Designing a minibinder against a Geminicoccus response regulator

The target was a response regulator from Geminicoccus, or possibly one domain of it. Its site was a mostly helical surface, where exposed nonpolar side chains lay beside charged ones, bordered by a strand and loops. The binder was a 90-residue chain of three helices.

Target sequence: MTLGSAELVILLVEDDPIILLDTSMTLHRLGAGRVDAALTLAEAEAFVNRQRPTVAVMDIELRDGTSFPLADRLQREGTACVFTTGHGAELPIPPDLKDLPIIAKPYDPEQLLLVLKPYLDRKAS

Starting binder: NKLEDIERQWRRWAKSVERALERHLRLAEDEKEREFTIRIFSMLAEVLNEIREVMENDPDLSAEELQEIMKAYFKRFMEDVLEELEELNQ

The two are predicted to dock like this:
Amino acid sequence: MTLGSAELVILLVEDDPIILLDTSMTLHRLGAGRVDAALTLAEAEAFVNRQRPTVAVMDIELRDGTSFPLADRLQREGTACVFTTGHGAELPIPPDLKDLPIIAKPYDPEQLLLVLKPYLDRKAS
Amino acid sequence: NKLEDIERQWRRWAKSVERALERHLRLAEDEKEREFTIRIFSMLAEVLNEIREVMENDPDLSAEELQEIMKAYFKRFMEDVLEELEELNQ
Repeated sequence: MTLGSAELVILLVEDDPIILLDTSMTLHRLGAGRVDAALTLAEAEAFVNRQRPTVAVMDIELRDGTSFPLADRLQREGTACVFTTGHGAELPIPPDLKDLPIIAKPYDPEQLLLVLKPYLDRKAS
Repeated sequence: NKLEDIERQWRRWAKSVERALERHLRLAEDEKEREFTIRIFSMLAEVLNEIREVMENDPDLSAEELQEIMKAYFKRFMEDVLEELEELNQ
């Protein structure tokens, strides 16, 4: 199974640099056209201010805050959003974001690809 | 203490690096992919060693100072990696 398109731009927001590297390399192997990585919410916000990703995969809790405000912004701007979490799900998720996919860590990056495929088809409409 | 938490994170990272390297070497389909994988993980090992040397050479660093130093090293590393990955697409 592959992502099949060089036009796919994935933003990964993850403060564990080893997970970030591993996932970035896996997505490139699967055919992602461009993978960008942010270790902090501040870095992710700087990226989004310059460019619009097709998809954003974001840890819910990062060292510099939660990803909820960034996800809300990206969702309004048409980016497909997926949350990842290492917790047993005790954080209250804002109502506007409750329907976004949440993937528990540790995850197989190929499983992440499978979750993302339906959202990528909507981008083409 | 905060430094003990960072040391535990460091040991977790070391294990994660070994697992990721092994996995990507198994997934490599040819010698070019193998060499690329080795290069990327060699760069990561150098970053981790530089951080280790900072910790050893300045035992008075606060946890906050060390976190900022590590963040700067990893940011530069990821920028380099993403550049390498982008070149493969060309």

All structures and outcomes here were computed, so every change in binding is a prediction rather than a measurement.

In the starting model, binder helix 1 ran from target P17 and I18 past D22 to R29. Helix 2 lay against target I18, L21 and M25, while helix 3 crossed P17, L20 and L21 and reached H28. Each mutant was made from, and compared with, the best design so far, called the incumbent.

Mutant 1. W13H/A20V ranked worse than the starting design. Binder W13 had rested against target P17 and I18, whereas the smaller, more polar histidine only grazed I18. V20 added target L21 to alanine's contact with D22, but the binder shifted, and its I40 and F41 came away from L21. Poorer cover of the nonpolar P17 and I18 patch was a plausible cause, though neither swap was tested alone.

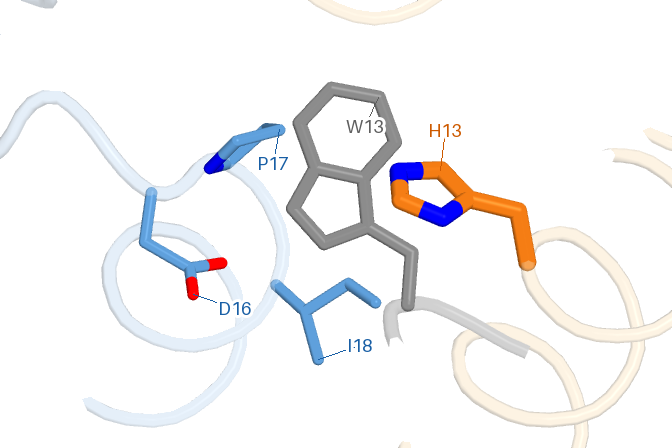
W13H is shown beside target D16, P17 and I18, with the old side chain gray, the new one orange and target residues blue. Each close-up shows one of several predicted models, with close polar atoms joined by dashes; the discussion ignores those that don't recur across predictions.

Mutant 2. W13K/H24N/L27D/T37W was predicted to weaken binding greatly. Binder K13 formed a salt bridge with target D16, D27 formed another with target R29, and W37 settled against target M25. However, K13 left target P17, and N24 lost histidine's hydrogen bond to target D22 and its contacts with M25 and T26. The binder also moved. New charge pairs on an exposed surface compete with water, which may be why they did not make up for the losses.

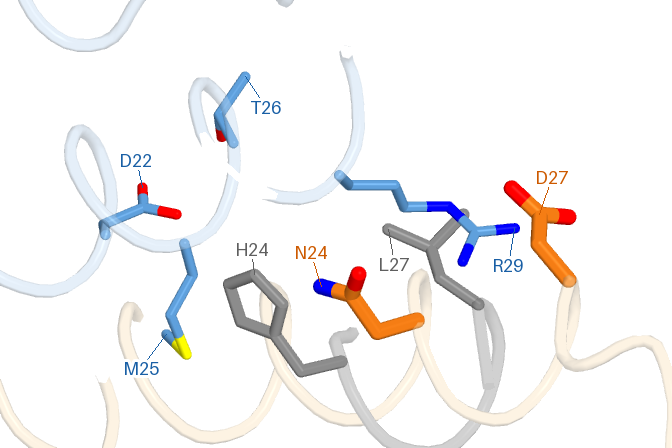
H24N and L27D are shown with target D22, M25, T26 and R29.

Mutant 3. Q9R/V17I/H24W/M78I ranked far worse. Binder W24 kept the hydrogen bond to target D22 and extended to R29, while I17 and I78 touched the same target residues as their predecessors. R9 brought a positive charge near target R63, and binder A20 and R23 lost their links to target D22 and T26, respectively. Repulsion, or crowding by the large indole ring, could have contributed, but the contacts did not clearly explain so large a drop.

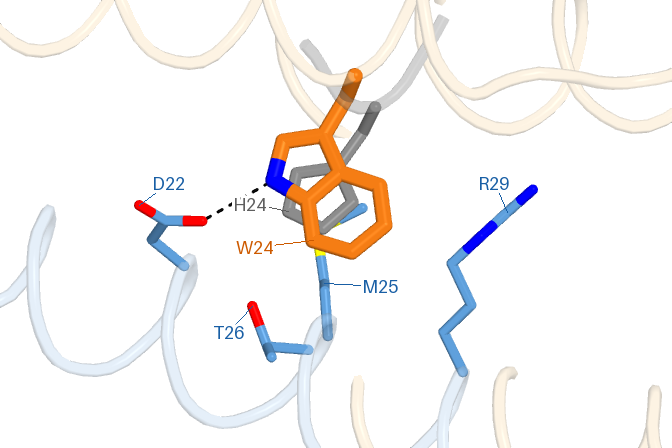
H24W is shown with target D22, M25, T26 and R29.

Mutant 4. W13N/H24Y/Q67R/K75S was predicted to be strongly deleterious. The binder could not be placed reliably, so only the old contacts offered clues. The swaps removed the ring over target P17 and I18, replaced the histidine bonded to target D22, and shortened the side chain beside target E43. They also put an arginine at a position that had brushed target R63. Any of these could have mattered.

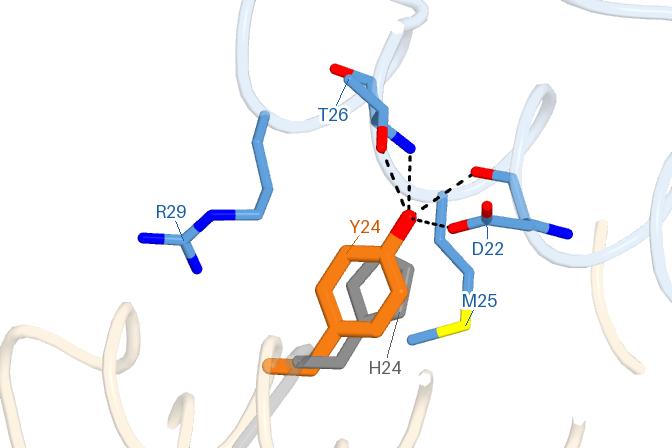
H24Y is shown with target D22, M25, T26 and R29.

Mutant 5. With H24R/L85Y, predicted binding was much weaker. Again there was no dependable model of the complex. Binder L85 had lain against target H28, and binder H24 had sat among target D22, M25 and T26. Arginine might seem a natural partner for D22, but it is longer and more flexible than histidine, and here it would also have been near target R29.

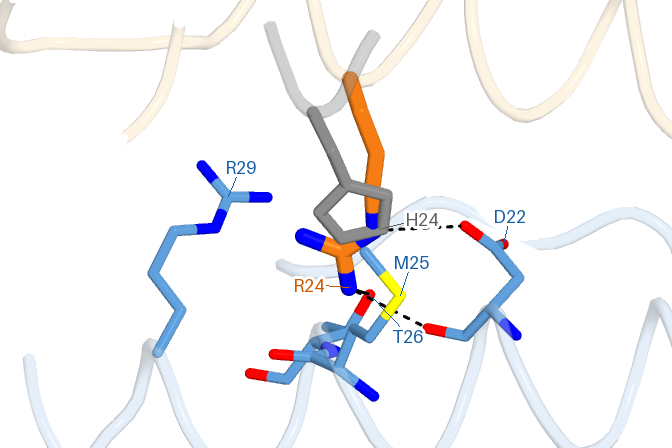
H24R is shown with target D22, M25, T26 and R29.

Mutant 6. H24Y/F74Y also ranked far worse. The binding arrangement was left uncertain. Binder F74 had contacted target P17, and tyrosine added a hydroxyl that could be costly to bury there. Every mutant that replaced binder H24 had now fared very badly, suggesting that its compact, hydrogen-bonding ring suited the space beside target D22, although each carried other swaps too.

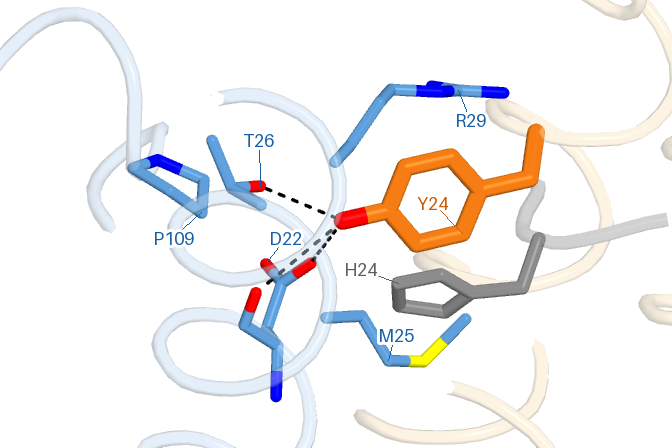
H24Y is shown with target D22, M25, T26, R29 and P109.

Mutant 7. W13Y/L85Y was predicted to strengthen binding, and it became the incumbent. Binder Y13 preserved tryptophan's contacts with target P17 and I18. Y85 kept leucine's contact with target H28 and also reached M25, a flexible nonpolar side chain that suits an aromatic neighbor. Binder I40, M78 and L82 gained contacts with target M25, A37 and R34, respectively. The broader contact probably helped, though the credit belonged to the pair. Since L85Y was accommodated here, H24R became the likelier culprit in mutant 5.

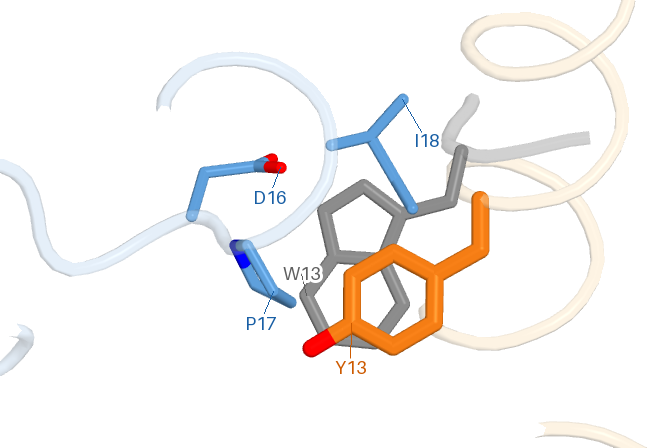
W13Y is shown with target D16, P17 and I18.

Mutant 8. Y13Q/L44A/M78E/L82V ranked far below the new incumbent. Binder Q13 lost target P17, A44 hardly reached target I18, and V82 no longer met target R34. M78 had nestled against target L20, L21 and A37, but glutamate made only glancing contacts. Stripping away nonpolar bulk while bringing a charge to a greasy surface was a likely explanation.

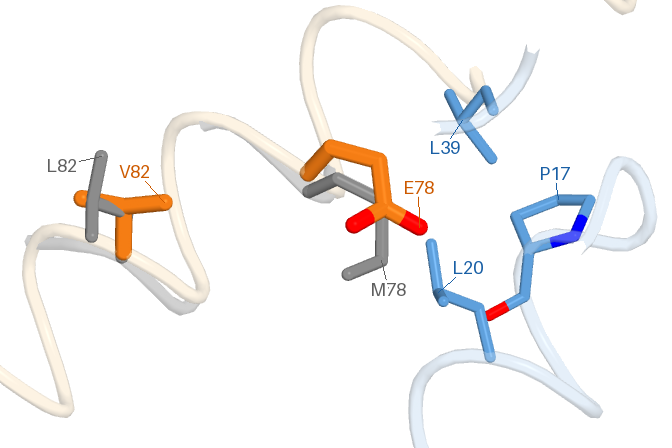
M78E and L82V are shown with target P17, L20 and L39, with the old binder laid onto the new pose.

Mutant 9. F41N/F74W was predicted to bind far more weakly. No trustworthy placement emerged. Binder F41 had covered target L21 and M25, a job for which the small, polar asparagine is poorly suited. Tryptophan at binder position 74 may have been too bulky beside target P17, in keeping with the poor showing of the mutant carrying F74Y.

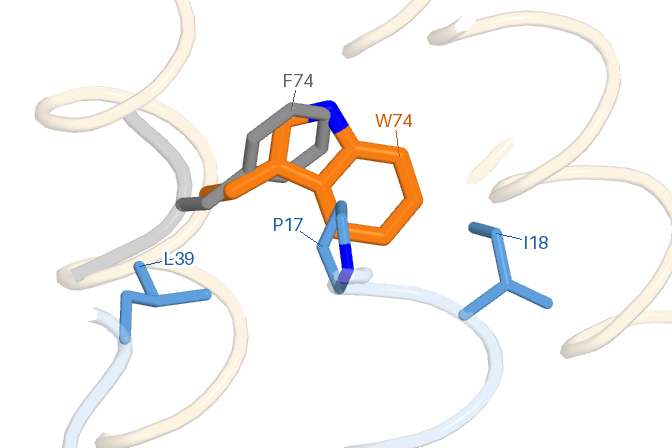
F74W is shown with target P17, I18 and L39, with the mutant laid onto the earlier design's pose.

Mutant 10. R23W/F41M ranked far worse. The model did not settle on a binding position. Binder R23 had made a salt bridge with target D22, a hydrogen bond to T26 and a contact with P109, and tryptophan exchanged its charge for a rigid, bulky ring. M41 was still nonpolar but lacked phenylalanine's flat face for target L21 and M25. Either change could have been responsible.

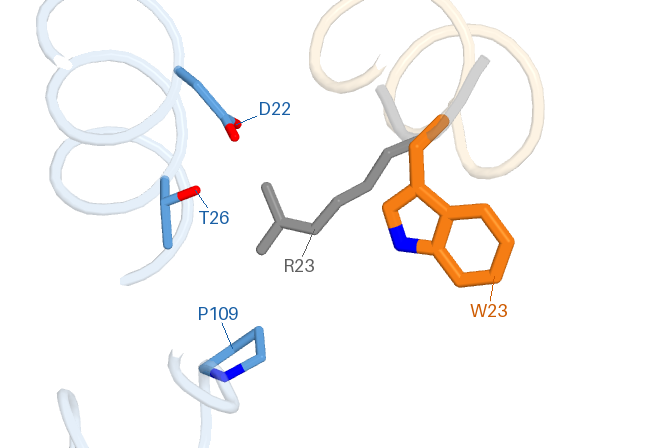
R23W is shown with target D22, T26 and P109, with the mutant laid onto the earlier design's pose.

Mutant 11. V17A/A20V/K71V/L82Q was predicted to be beneficial and took over as the incumbent. Binder L82 had simply leaned on target R34. Glutamine kept that contact and added hydrogen bonds to target H28 and to the backbone of G33 and V35, a natural use of an amide that can both donate and accept. Binder V71 rested on target T40, which lysine had only skimmed, V20 stayed against target D22, and F74 gained target L39. Binder A17 largely withdrew from target I18, and R23 lost its bond to target T26. The Q82 bonds were an attractive explanation, but the four swaps were not separated. A20V's presence here did point toward W13H as the trouble in mutant 1.

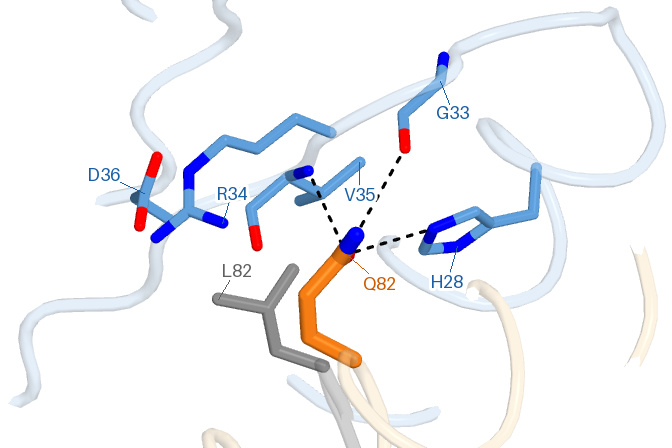
L82Q is shown with target H28, G33, R34, V35 and D36.

Mutant 12. For A28W/E33L, the prediction was a large loss of binding. The complex was too uncertain to read new contacts from. Binder A28, in a loop, had only just touched target R29, while binder E33 had formed a salt bridge with it. A bulky ring in the loop, the missing charge pair, or both might have been at fault.

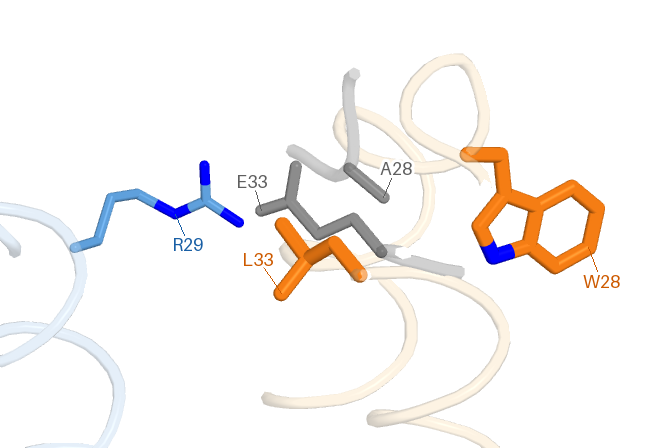
E33L and A28W are shown with target R29, with the mutant laid onto the earlier design's pose.

Mutant 13. R23Q/E33R was predicted to be neutral, so the incumbent stayed. Neither new side chain held a steady contact with the target. The salt bridges to target D22 and R29 both disappeared, while binder K75 gained a contact with target E43. Those bridges apparently contributed little, which cast suspicion on tryptophan's bulk, rather than lost charge, in mutants 10 and 12.

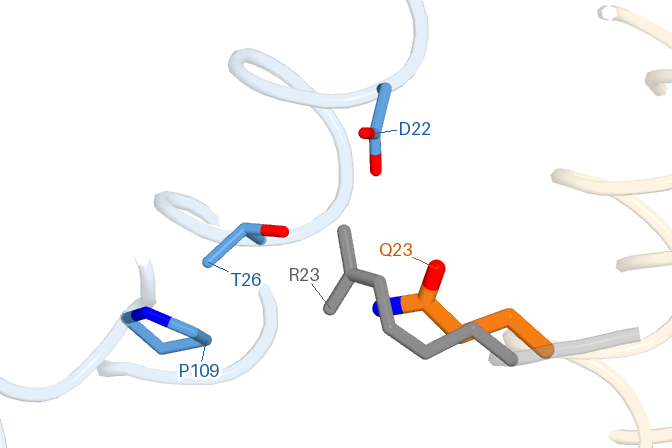
R23Q is shown with target D22, T26 and P109.

Mutant 14. Y13R/L44M/F77A/Y85N was predicted to weaken binding sharply. Three aromatic rings went at once: binder R13 lost target P17, A77 lost target L21, and N85 lost target M25. Binder M78 and V81 also came away from target L20 and L21, respectively. A hydrogen bond from N85 to target H28 and a new contact from M44 to target L21 seemingly could not replace that much nonpolar cover.

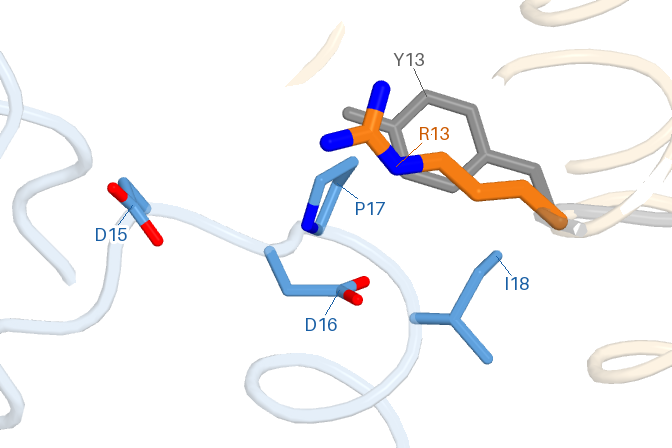
Y13R is shown with target D15, D16, P17 and I18.

Mutant 15. I6V/R23K/Q67R/Y85K ranked worse. Binder position 6 made no lasting contact before or after, and K23 kept the salt bridge to target D22 while losing P109. Binder R67 put a like charge next to target R63, and K85 touched target H28 but no longer M25. Since a mutant lacking R23 had already proved neutral in the ranking, the repulsion and the missing ring were the more likely causes.

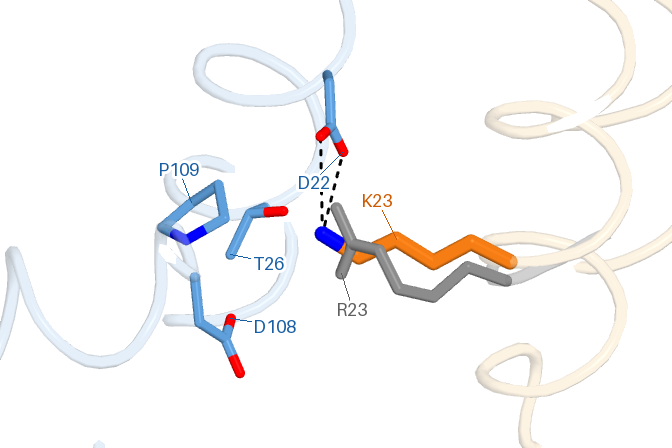
R23K is shown with target D22, T26, D108 and P109.

Mutant 16. A17I/E33M ranked about level with the incumbent and was not kept. Binder I17 restored a contact with target I18, but binder L44 lost its own, so the two may have offset each other. M33 gave up the salt bridge to target R29, again suggesting that this pair was dispensable.

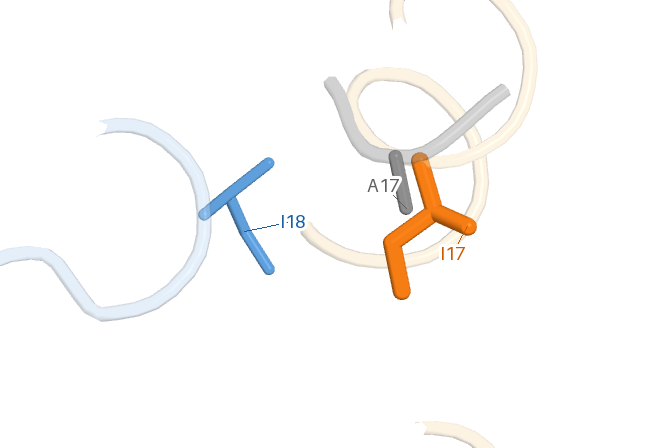
A17I is shown with target I18.

The best design overall was mutant 11, which carried W13Y/V17A/A20V/K71V/L82Q/L85Y relative to the start. It ranked far better than the starting design, and its interface was predicted with confidence.

Final binder: NKLEDIERQWRRYAKSAERVLERHLRLAEDEKEREFTIRIFSMLAEVLNEIREVMENDPDLSAEELQEIMVAYFKRFMEDVQEEYEELNQ

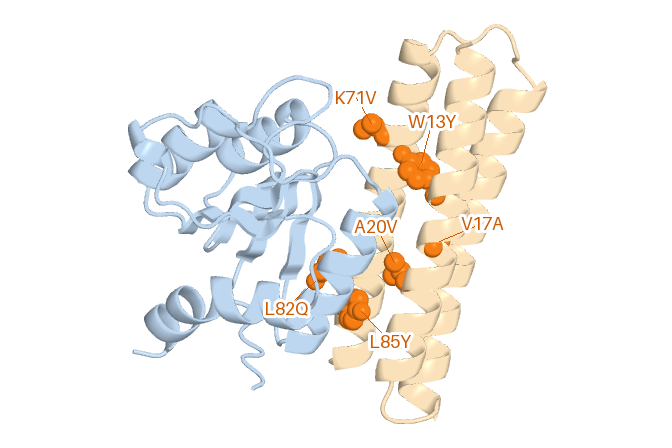
The whole final complex is shown with the target pale blue, the binder pale orange and the side chains that differ from the start as orange spheres.

The predictions favored broad nonpolar cover of target P17, I18, L20, L21 and M25. On the binder, that meant tyrosine or tryptophan at 13, phenylalanines at 41, 74 and 77, methionine at 78 and tyrosine at 85, supported by I40, L44 and V81. They also favored two well-placed polar side chains: binder H24 beside target D22, and binder Q82 beside target H28 and the backbone of G33 and V35. Binder position 17 accepted alanine or isoleucine, and the salt bridges from binder R23 and E33 appeared optional.

The predictions disfavored designs that replaced binder H24, put small or polar side chains over the nonpolar patch, added bulk at binder 23, 28 or 74, or brought arginine near target R63. Because every mutant combined several swaps, these preferences are inferences from recurring patterns.